Q: What surface of the target does this binder cover?

A: The binder, a nanobody, covers a patch of loops on a plastocyanin/azurin family copper-binding protein from Methylosinus. The binding changes described here are computed from modelled structures, and neither is measured.

Q: These are the starting sequences, each numbered sequentially rather than by an antibody scheme.

Target: MALSFGPSVAAEVRIENFAFTPAHLTVKAGDTIVFVNRDQAPHSIIGAMGKEEIFHSPEQMDEDESFRVTLPRPGEVSFRCGLHSHMSGTISVIP

Nanobody: QVQLVESGGGLVQAGGSLRLSCAASGFAIGDYITHWYRQAPGKEREWVAAIPADGDSRHYADSVKGRFTISRDNAKNTVYLQMNSLKPEDTAVYYCNVVLELSDDKGEQYWGQGTQVTVSS

Folding the sequences together gives this model.
């Protein structure tokens, strides 16, 4: 049974206990990913391909806030929390 | 041994000020983000403020913006919370928290024992 995250959402990344779950995921070009903060502390999400920043959430995502991103191009995306520098992950975007 | 010790709490009249301290040992506090939380009796713990490891950014819950200021003194290995214009609803036990790196993509939370702030009307 597939989990439903709402229309057009291919994956969810939970932010919980100062970690991304999953920290590493694969999606198809054009897929939408939702990041959801389940910590009481705020987080932010900054994504890049190489050195080019390609998305940036609000600077302070409070508890239960979410951020959606659609990735139109194949490639490797790195992402991190702008507040907690140890928190990072990757998205492999396939055609 | 990682430890956090809060101090500076007490009884204060509404409109007054207090400065809380979070003294760290066993690690350099400036290397990690420090958070303040608070918990009033019978309520959920709530996040108050944060000071990240790098940069000049400071982050606050809406309920304290403009009244509270978080700062850090790396030489004393201490983070501070300056609380001005205190209100009775600020009454709570205040806790500092740090998230230390355990491994790639994971952190471990450390908490102090808390310091009581009581604001009388």
């Amino acid at each position: 049974m597939a989990l439903s995250f709402g229309p057009s959402v291919a994956a969810e990344v939970r932010i919980e206990n100062f970690a991304f779950t999953p920290a590493h995921l694969t999606v198809k070009a054009g897929d939408t990913i939702v990041f959801v903060n389940r910590d009481q502390a705020p987080h932010s999400i900054i994504g890049a391909m190489g050195k080019e920043e390609i998305f940036h959430s609000p600077e302070q995502m409070d508890e239960d806030e979410s951020f959606r991103v659609t990735l139109p191009r194949p490639g490797e995306v790195s992402f991190r929390c702008g507040l907690h520098s140890h928190m990072s992950g990757t998205i492999s975007v396939i055609p | 041994q990682v430890q956090l010790v809060e101090s500076g709490g007490g009884l204060v009249q509404a409109g007054g000020s207090l400065r809380l301290s979070c003294a760290a040992s066993g690690f350099a506090i400036g290397d990690y983000i420090t958070h303040w939380y608070r918990q009033a009796p019978g309520k959920e713990r709530e996040w108050v403020a944060a000071i990240p490891a790098d940069g000049d950014s400071r982050h606050y819950a809406d309920s304290v913006k403009g009244r509270f200021t978080i700062s850090r003194d790396n030489a004393k290995n201490t983070v501070y919370l300056q609380m001005n214009s205190l209100k009775p609803e600020d009454t709570a036990v205040y806790y500092c928290n740090v998230v230390l790196e355990l491994s790639d993509d994971k952190g471990e939370q450390y908490w102090g024992q808390g310091t009581q702030v009581t604001v009388s009307s």

Where do they meet?

A: The nanobody's CDR loops meet target F18, L83, H84 and H86, while its framework lies against target Q40, A41, P42 and Q60. Every mutation is in the nanobody, and each variant is built on and compared with the reference, the best design so far.

Q: In H35T/P52R, H35 of CDR1 hydrogen-bonds to target H84, and P52 of CDR2 grazes target L83. What is the predicted verdict?

A: Strongly unfavourable, with no reliable binding pose. Threonine may be too short to reach H84, and arginine may crowd L83.

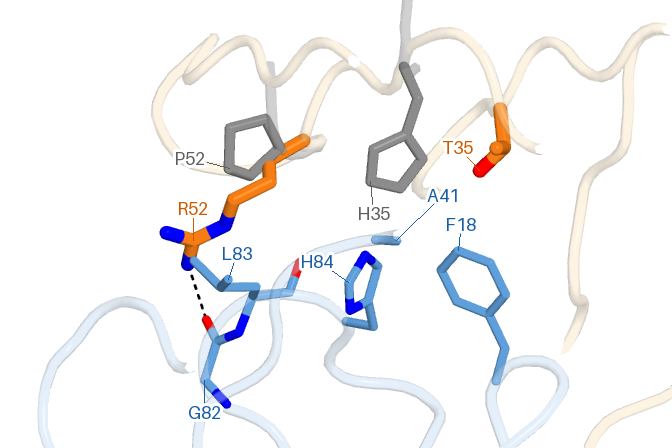
H35T and P52R near target L83 and H84, with old side chains gray, new ones orange and target residues blue. Throughout, dashed lines are the polar contacts of just the one model drawn; the text follows the consensus of the predictions, so the two can differ.

Q: Next is H59G/V99H. H59 of CDR2 rests on target L83, and V99 of CDR3 on target F18 and H86. Gain, loss or wash?

A: A large predicted loss, and the pose becomes uncertain. Glycine removes a packing side chain, while histidine brings bulk and polarity to an aromatic patch; either could be responsible.

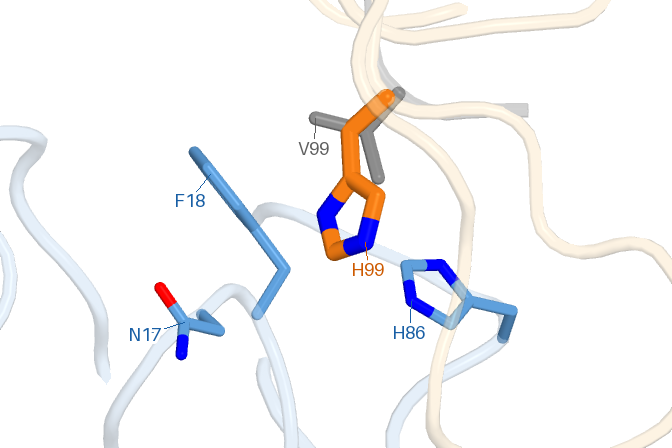
V99H laid onto the reference pose, near target F18 and H86.

Q: D105Y/G107Q changes CDR3, where D105 skims target F18, H86 and nearby residues, and G107 skims H86. Does it retain, exceed or fall short of the reference's binding?

A: It is predicted to fall far short, without a convincing pose. Such light contacts do not explain why.

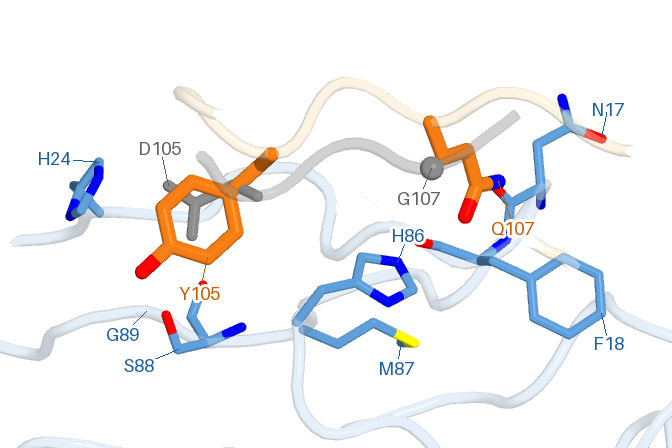
D105Y and G107Q laid onto the reference pose, near target F18, H24 and H86.

Q: Take Y32E/G107I. Y32 of CDR1 has no lasting target contact, and G107 only brushes target H86. Is binding lost?

A: No, predicted binding rises, and this becomes the reference. I107 packs against target F18 and H86, while E32 grazes target S85. A branched hydrocarbon plausibly suits those rings, though E32 may contribute too.

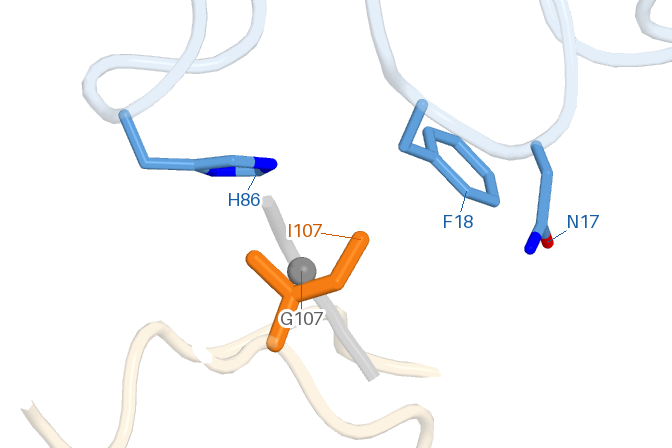
G107I beside target F18 and H86.

Q: How would you judge H35G/I107R, which replaces the partner of target H84 and the new contact with target F18 and H86?

A: Very unfavourable; modelled binding drops and no clear pose emerges. Glycine cannot supply the side-chain hydrogen bond, and arginine puts charge where hydrocarbon packed.

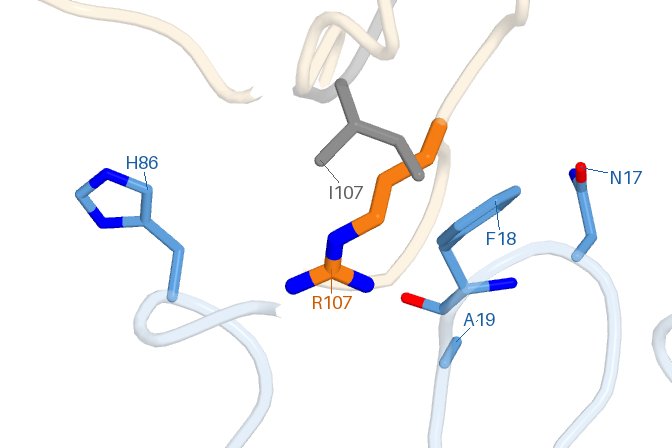
I107R near target F18 and H86.

Q: H35N/I107F changes the same contacts, with target H84 and with target F18 and H86. Up, down or level?

A: Far down in the prediction, again without a settled pose. Asparagine stays polar and phenylalanine hydrophobic, so reach and shape may matter at one or both sites.

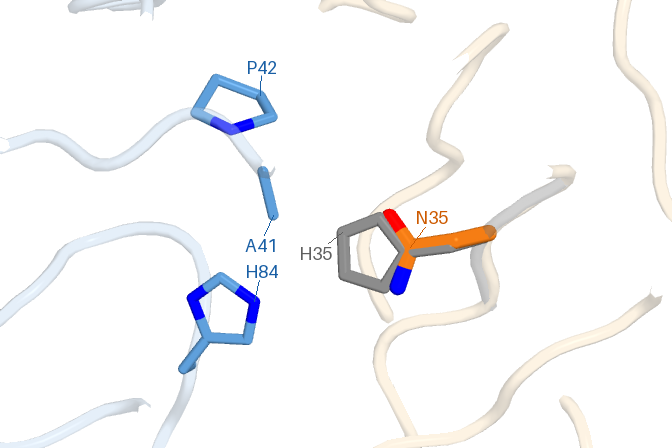
H35N laid onto the reference pose, near target A41, P42 and H84.

Q: Consider H35T/H59M. H35 bonds to target H84; in this reference, H59 packs against target E59, Q60 and L83 and hydrogen-bonds to Q60. Does it match, beat or trail the reference?

A: It trails badly in predicted binding. M59 still packs, against target P42, Q60 and L83, but lacks the hydrogen bond, and T35 makes no consistent contact. Losing these polar links probably costs more than the packing returns.

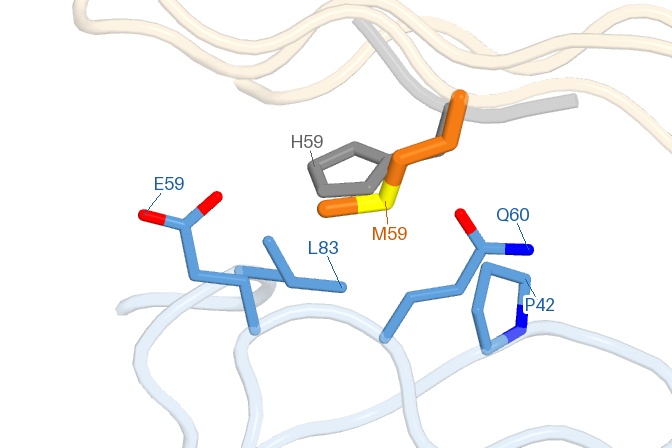
H59M among target P42, E59, Q60 and L83.

Q: With S57R/V99W, S57 of CDR2 stays clear of the target and V99 lies on target F18. Does binding decline?

A: Yes, steeply, the model predicts, and it finds no dependable pose. Tryptophan may be too big for valine's space, although arginine's part is unknown.

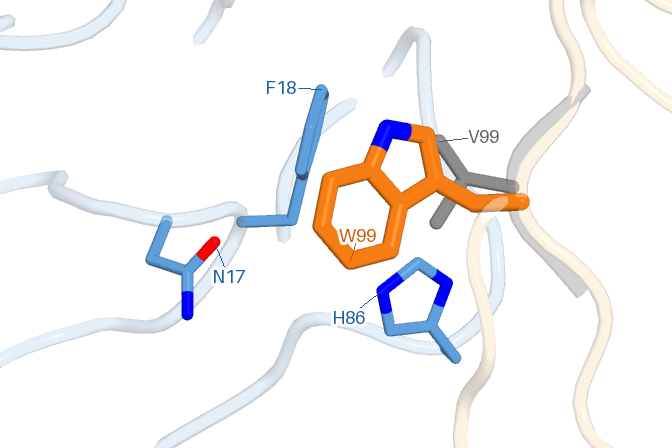
V99W laid onto the reference pose, near target F18 and H86.

Q: V99 and I107 both touch target F18, and I107 also touches target H86. What is the verdict on V99S/I107E?

A: Unfavourable; expected binding falls sharply, leaving the placement uncertain. A hydroxyl and a carboxylate probably make poor cover for a phenyl ring.

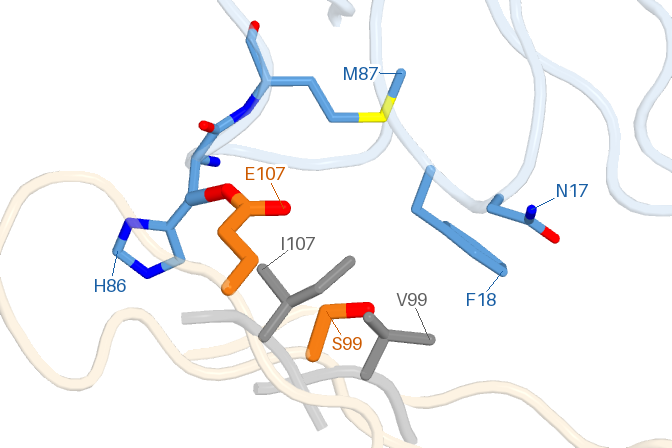
V99S and I107E near target F18 and H86.

Q: A quick check on I33T/E101K, where I33 of CDR1 packs against target L83 and H84, and E101 of CDR3 against target H86: gain, loss or wash?

A: A predicted gain, making this the reference. T33 keeps the H84 contact and hydrogen-bonds to the backbone of L83, while K101 still lies on H86. Threonine's hydroxyl may supply an anchor that isoleucine cannot, but the charge reversal could also help.

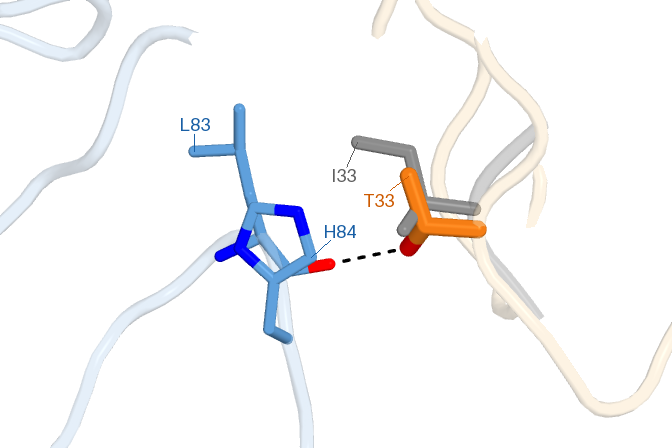
I33T beside target L83 and H84.

Q: T33L/V99T alters that backbone bond to target L83, along with valine's packing on target F18 and H86. How does it compare with the reference?

A: Its predicted binding falls well short, and no pose is trustworthy. Leucine has no hydroxyl for the bond, while threonine adds one to a hydrophobic contact, so both may be mismatched.

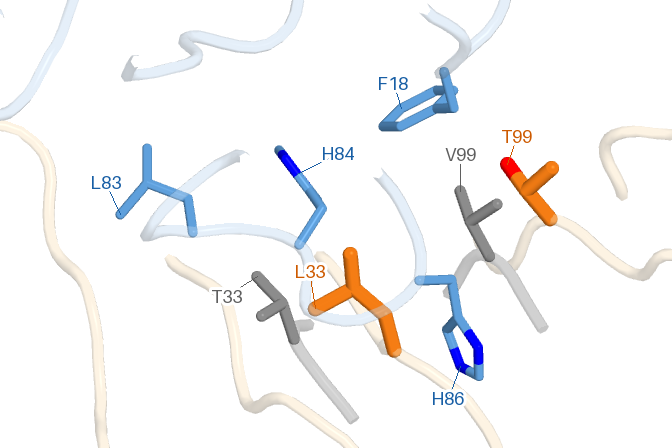
T33L and V99T near target F18, L83, H84 and H86.

Q: In T33Y/H35F, the original residues hydrogen-bond to the target's L83 backbone and H84, respectively. Is binding lost?

A: Yes, heavily in the model, which cannot place the nanobody with confidence. Tyrosine probably overfills threonine's site, and phenylalanine lacks histidine's bonding nitrogens.

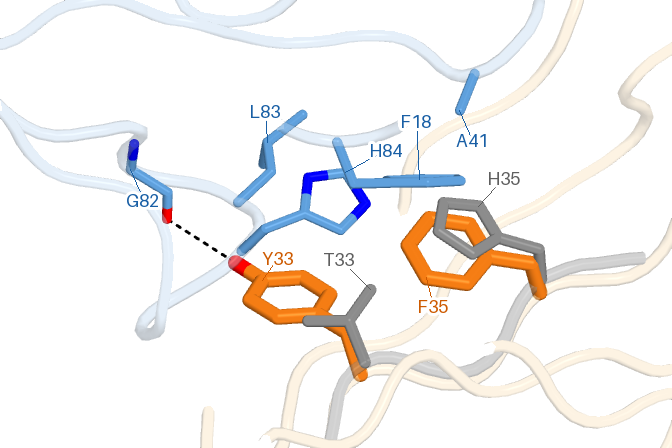
T33Y and H35F near target L83 and H84.

Q: H59 now lies against target E59 and L83, and K101 against target H86. What verdict does H59V/K101S get?

A: Neutral; predicted binding is about flat, and the reference stays. V59 packs against target Q60, and S101 still reaches H86. Neither histidine nor positive charge seems essential at these positions, unless the effects cancel.

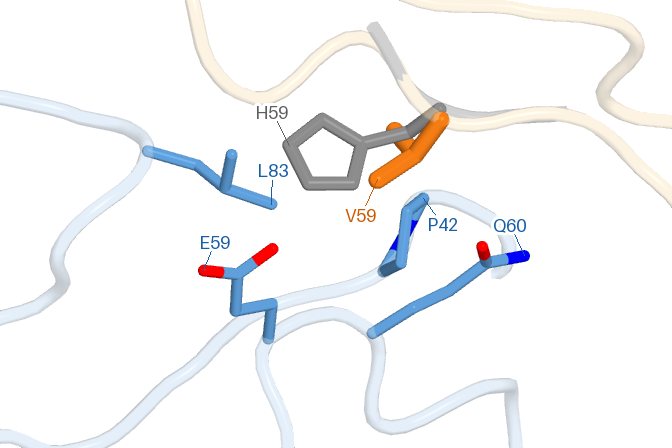
H59V near target P42, E59, Q60 and L83.

Q: V99P/K106R changes a residue touching target F18 and H86, and another in CDR3 with no regular contact. Better, worse or even?

A: Better by prediction, so it becomes the reference. P99 keeps the F18 contact, and R106 stays off the target. Nanobody Y37 and P52 now pack against target Q40 and L83, respectively, and a like-charge approach between the nanobody's D62 and the target's D62 disappears. Proline may stiffen CDR3 and adjust the seating, though its effect is not separated from arginine's.

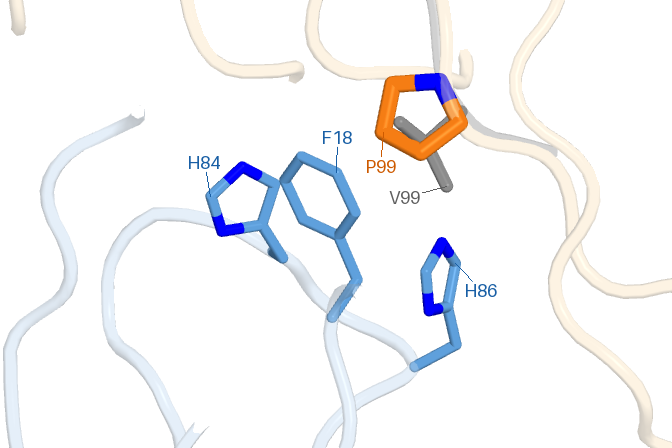
V99P near target F18, H84 and H86.

Q: In N97Y/P99V, N97 of CDR3 just brushes target F18, while P99 packs against it. Is the reference's binding retained, exceeded or missed?

A: Missed by a wide margin in the prediction. Y97 packs against F18, and V99 against F18 and target H86. Nanobody W47 gains a backbone hydrogen bond to target Q40 and H59 meets target Q60, but Y37 leaves Q40, and I107 and Q109 leave F18. Since earlier references tolerate V99, tyrosine displacing its neighbours is the likelier cause.

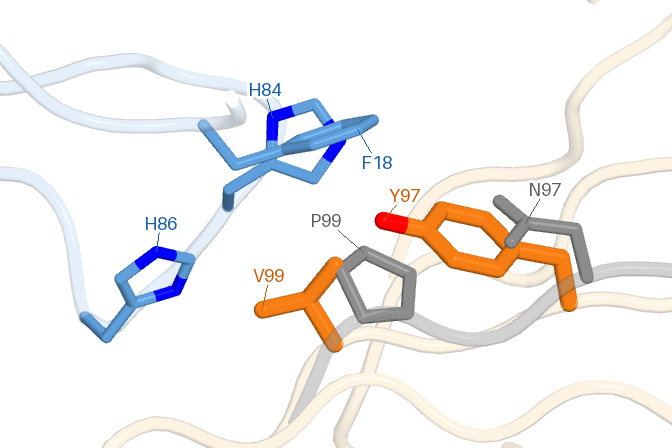
N97Y and P99V near target F18, H84 and H86.

Q: T33 bonds to the target's L83 backbone and touches its H84; P99 sits on target F18. Does T33V/P99K weaken binding?

A: Yes, predicted binding falls greatly, with no credible pose. Valine keeps threonine's shape without the hydroxyl, but the starting design manages with isoleucine there, so the long, charged lysine is more suspect.

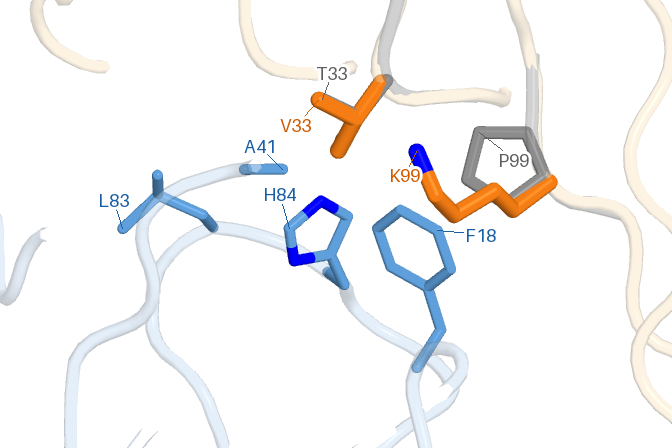
T33V and P99K laid onto the reference pose, near target F18, L83 and H84.

Q: I107 and Q109 both pack against target F18, and Q109 hydrogen-bonds to target N17. How does I107N/Q109I rate?

A: Unfavourable; modelled binding goes down. N107 bonds to the F18 backbone, and I109 packs against F18 without the N17 bond. Nanobody Y37 and P52 also lose their packing. The new hydrogen bond apparently does not repay these losses.

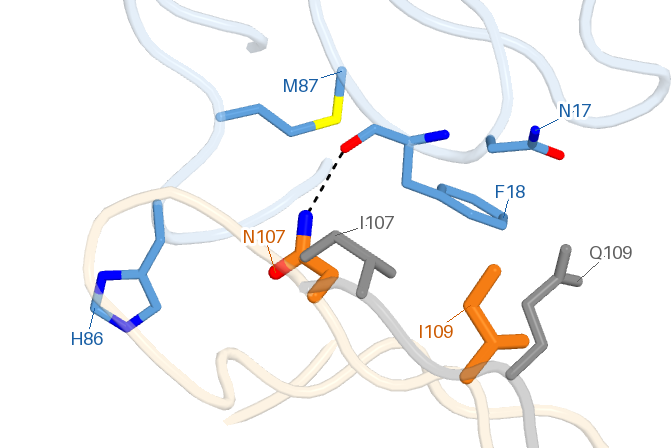
I107N and Q109I near target N17 and F18.

Q: For K101N/I107H, K101 rests on target H86 and I107 on target F18. Gain, loss or wash?

A: A predicted loss. N101 has no sustained contact, and H107 merely grazes target N17 and A19. Less packing against both rings is the likely reason.

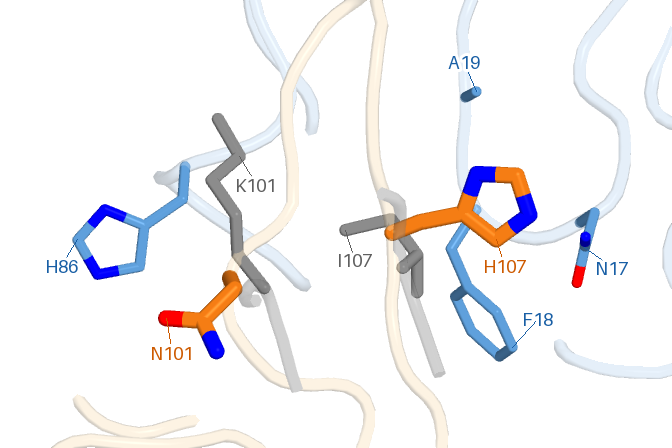
K101N and I107H near target N17, F18, A19 and H86.

Q: H35Y/Q109D replaces the hydrogen-bond partners of target H84 and N17, with Q109 also touching target F18. Does it keep, exceed or fall below the reference's binding?

A: It is predicted to fall far below, with the pose unresolved. Tyrosine may be too long beside H84, and aspartate is shorter than glutamine and brings charge near F18.

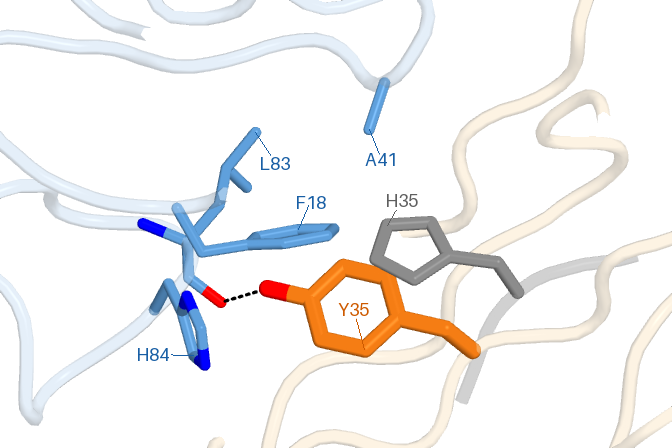
H35Y near target F18, A41, L83 and H84.

Q: Which design is best overall?

A: The one carrying Y32E/I33T/V99P/E101K/K106R/G107I. It has a confidently modelled interface and far better predicted binding than the start.

Its sequence: QVQLVESGGGLVQAGGSLRLSCAASGFAIGDETTHWYRQAPGKEREWVAAIPADGDSRHYADSVKGRFTISRDNAKNTVYLQMNSLKPEDTAVYYCNVPLKLSDDRIEQYWGQGTQVTVSS

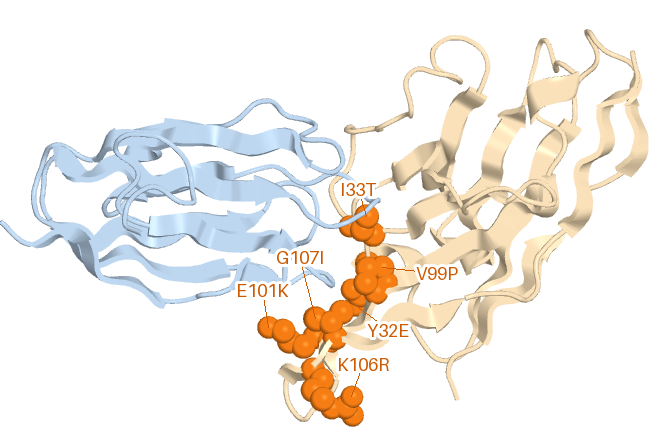
The final complex, with the target pale blue, the nanobody pale orange and side chains that differ from the start as orange spheres.

Q: What does this target want from a binder?

A: Mutations come in pairs, so individual preferences are inferred. The predictions favor compact, nonpolar side chains around target F18: proline or valine at nanobody position 99 and isoleucine at 107, with Q109 packing alongside and bonding to target N17. At target L83 and H84, they favor a small hydroxyl-bearing residue, T33, next to H35. Every variant replacing that histidine fares much worse.

Nanobody Y37, R45, W47 and Y60 cover the target's Q40 to P42 stretch and Q60 through packing and hydrogen bonds, though none is varied here. Positions 59 and 101 appear more tolerant, provided they stay in contact. The predictions argue against charged or polar replacements at 99 and 107, and against bulky rings at 33, 97, 99 and 107.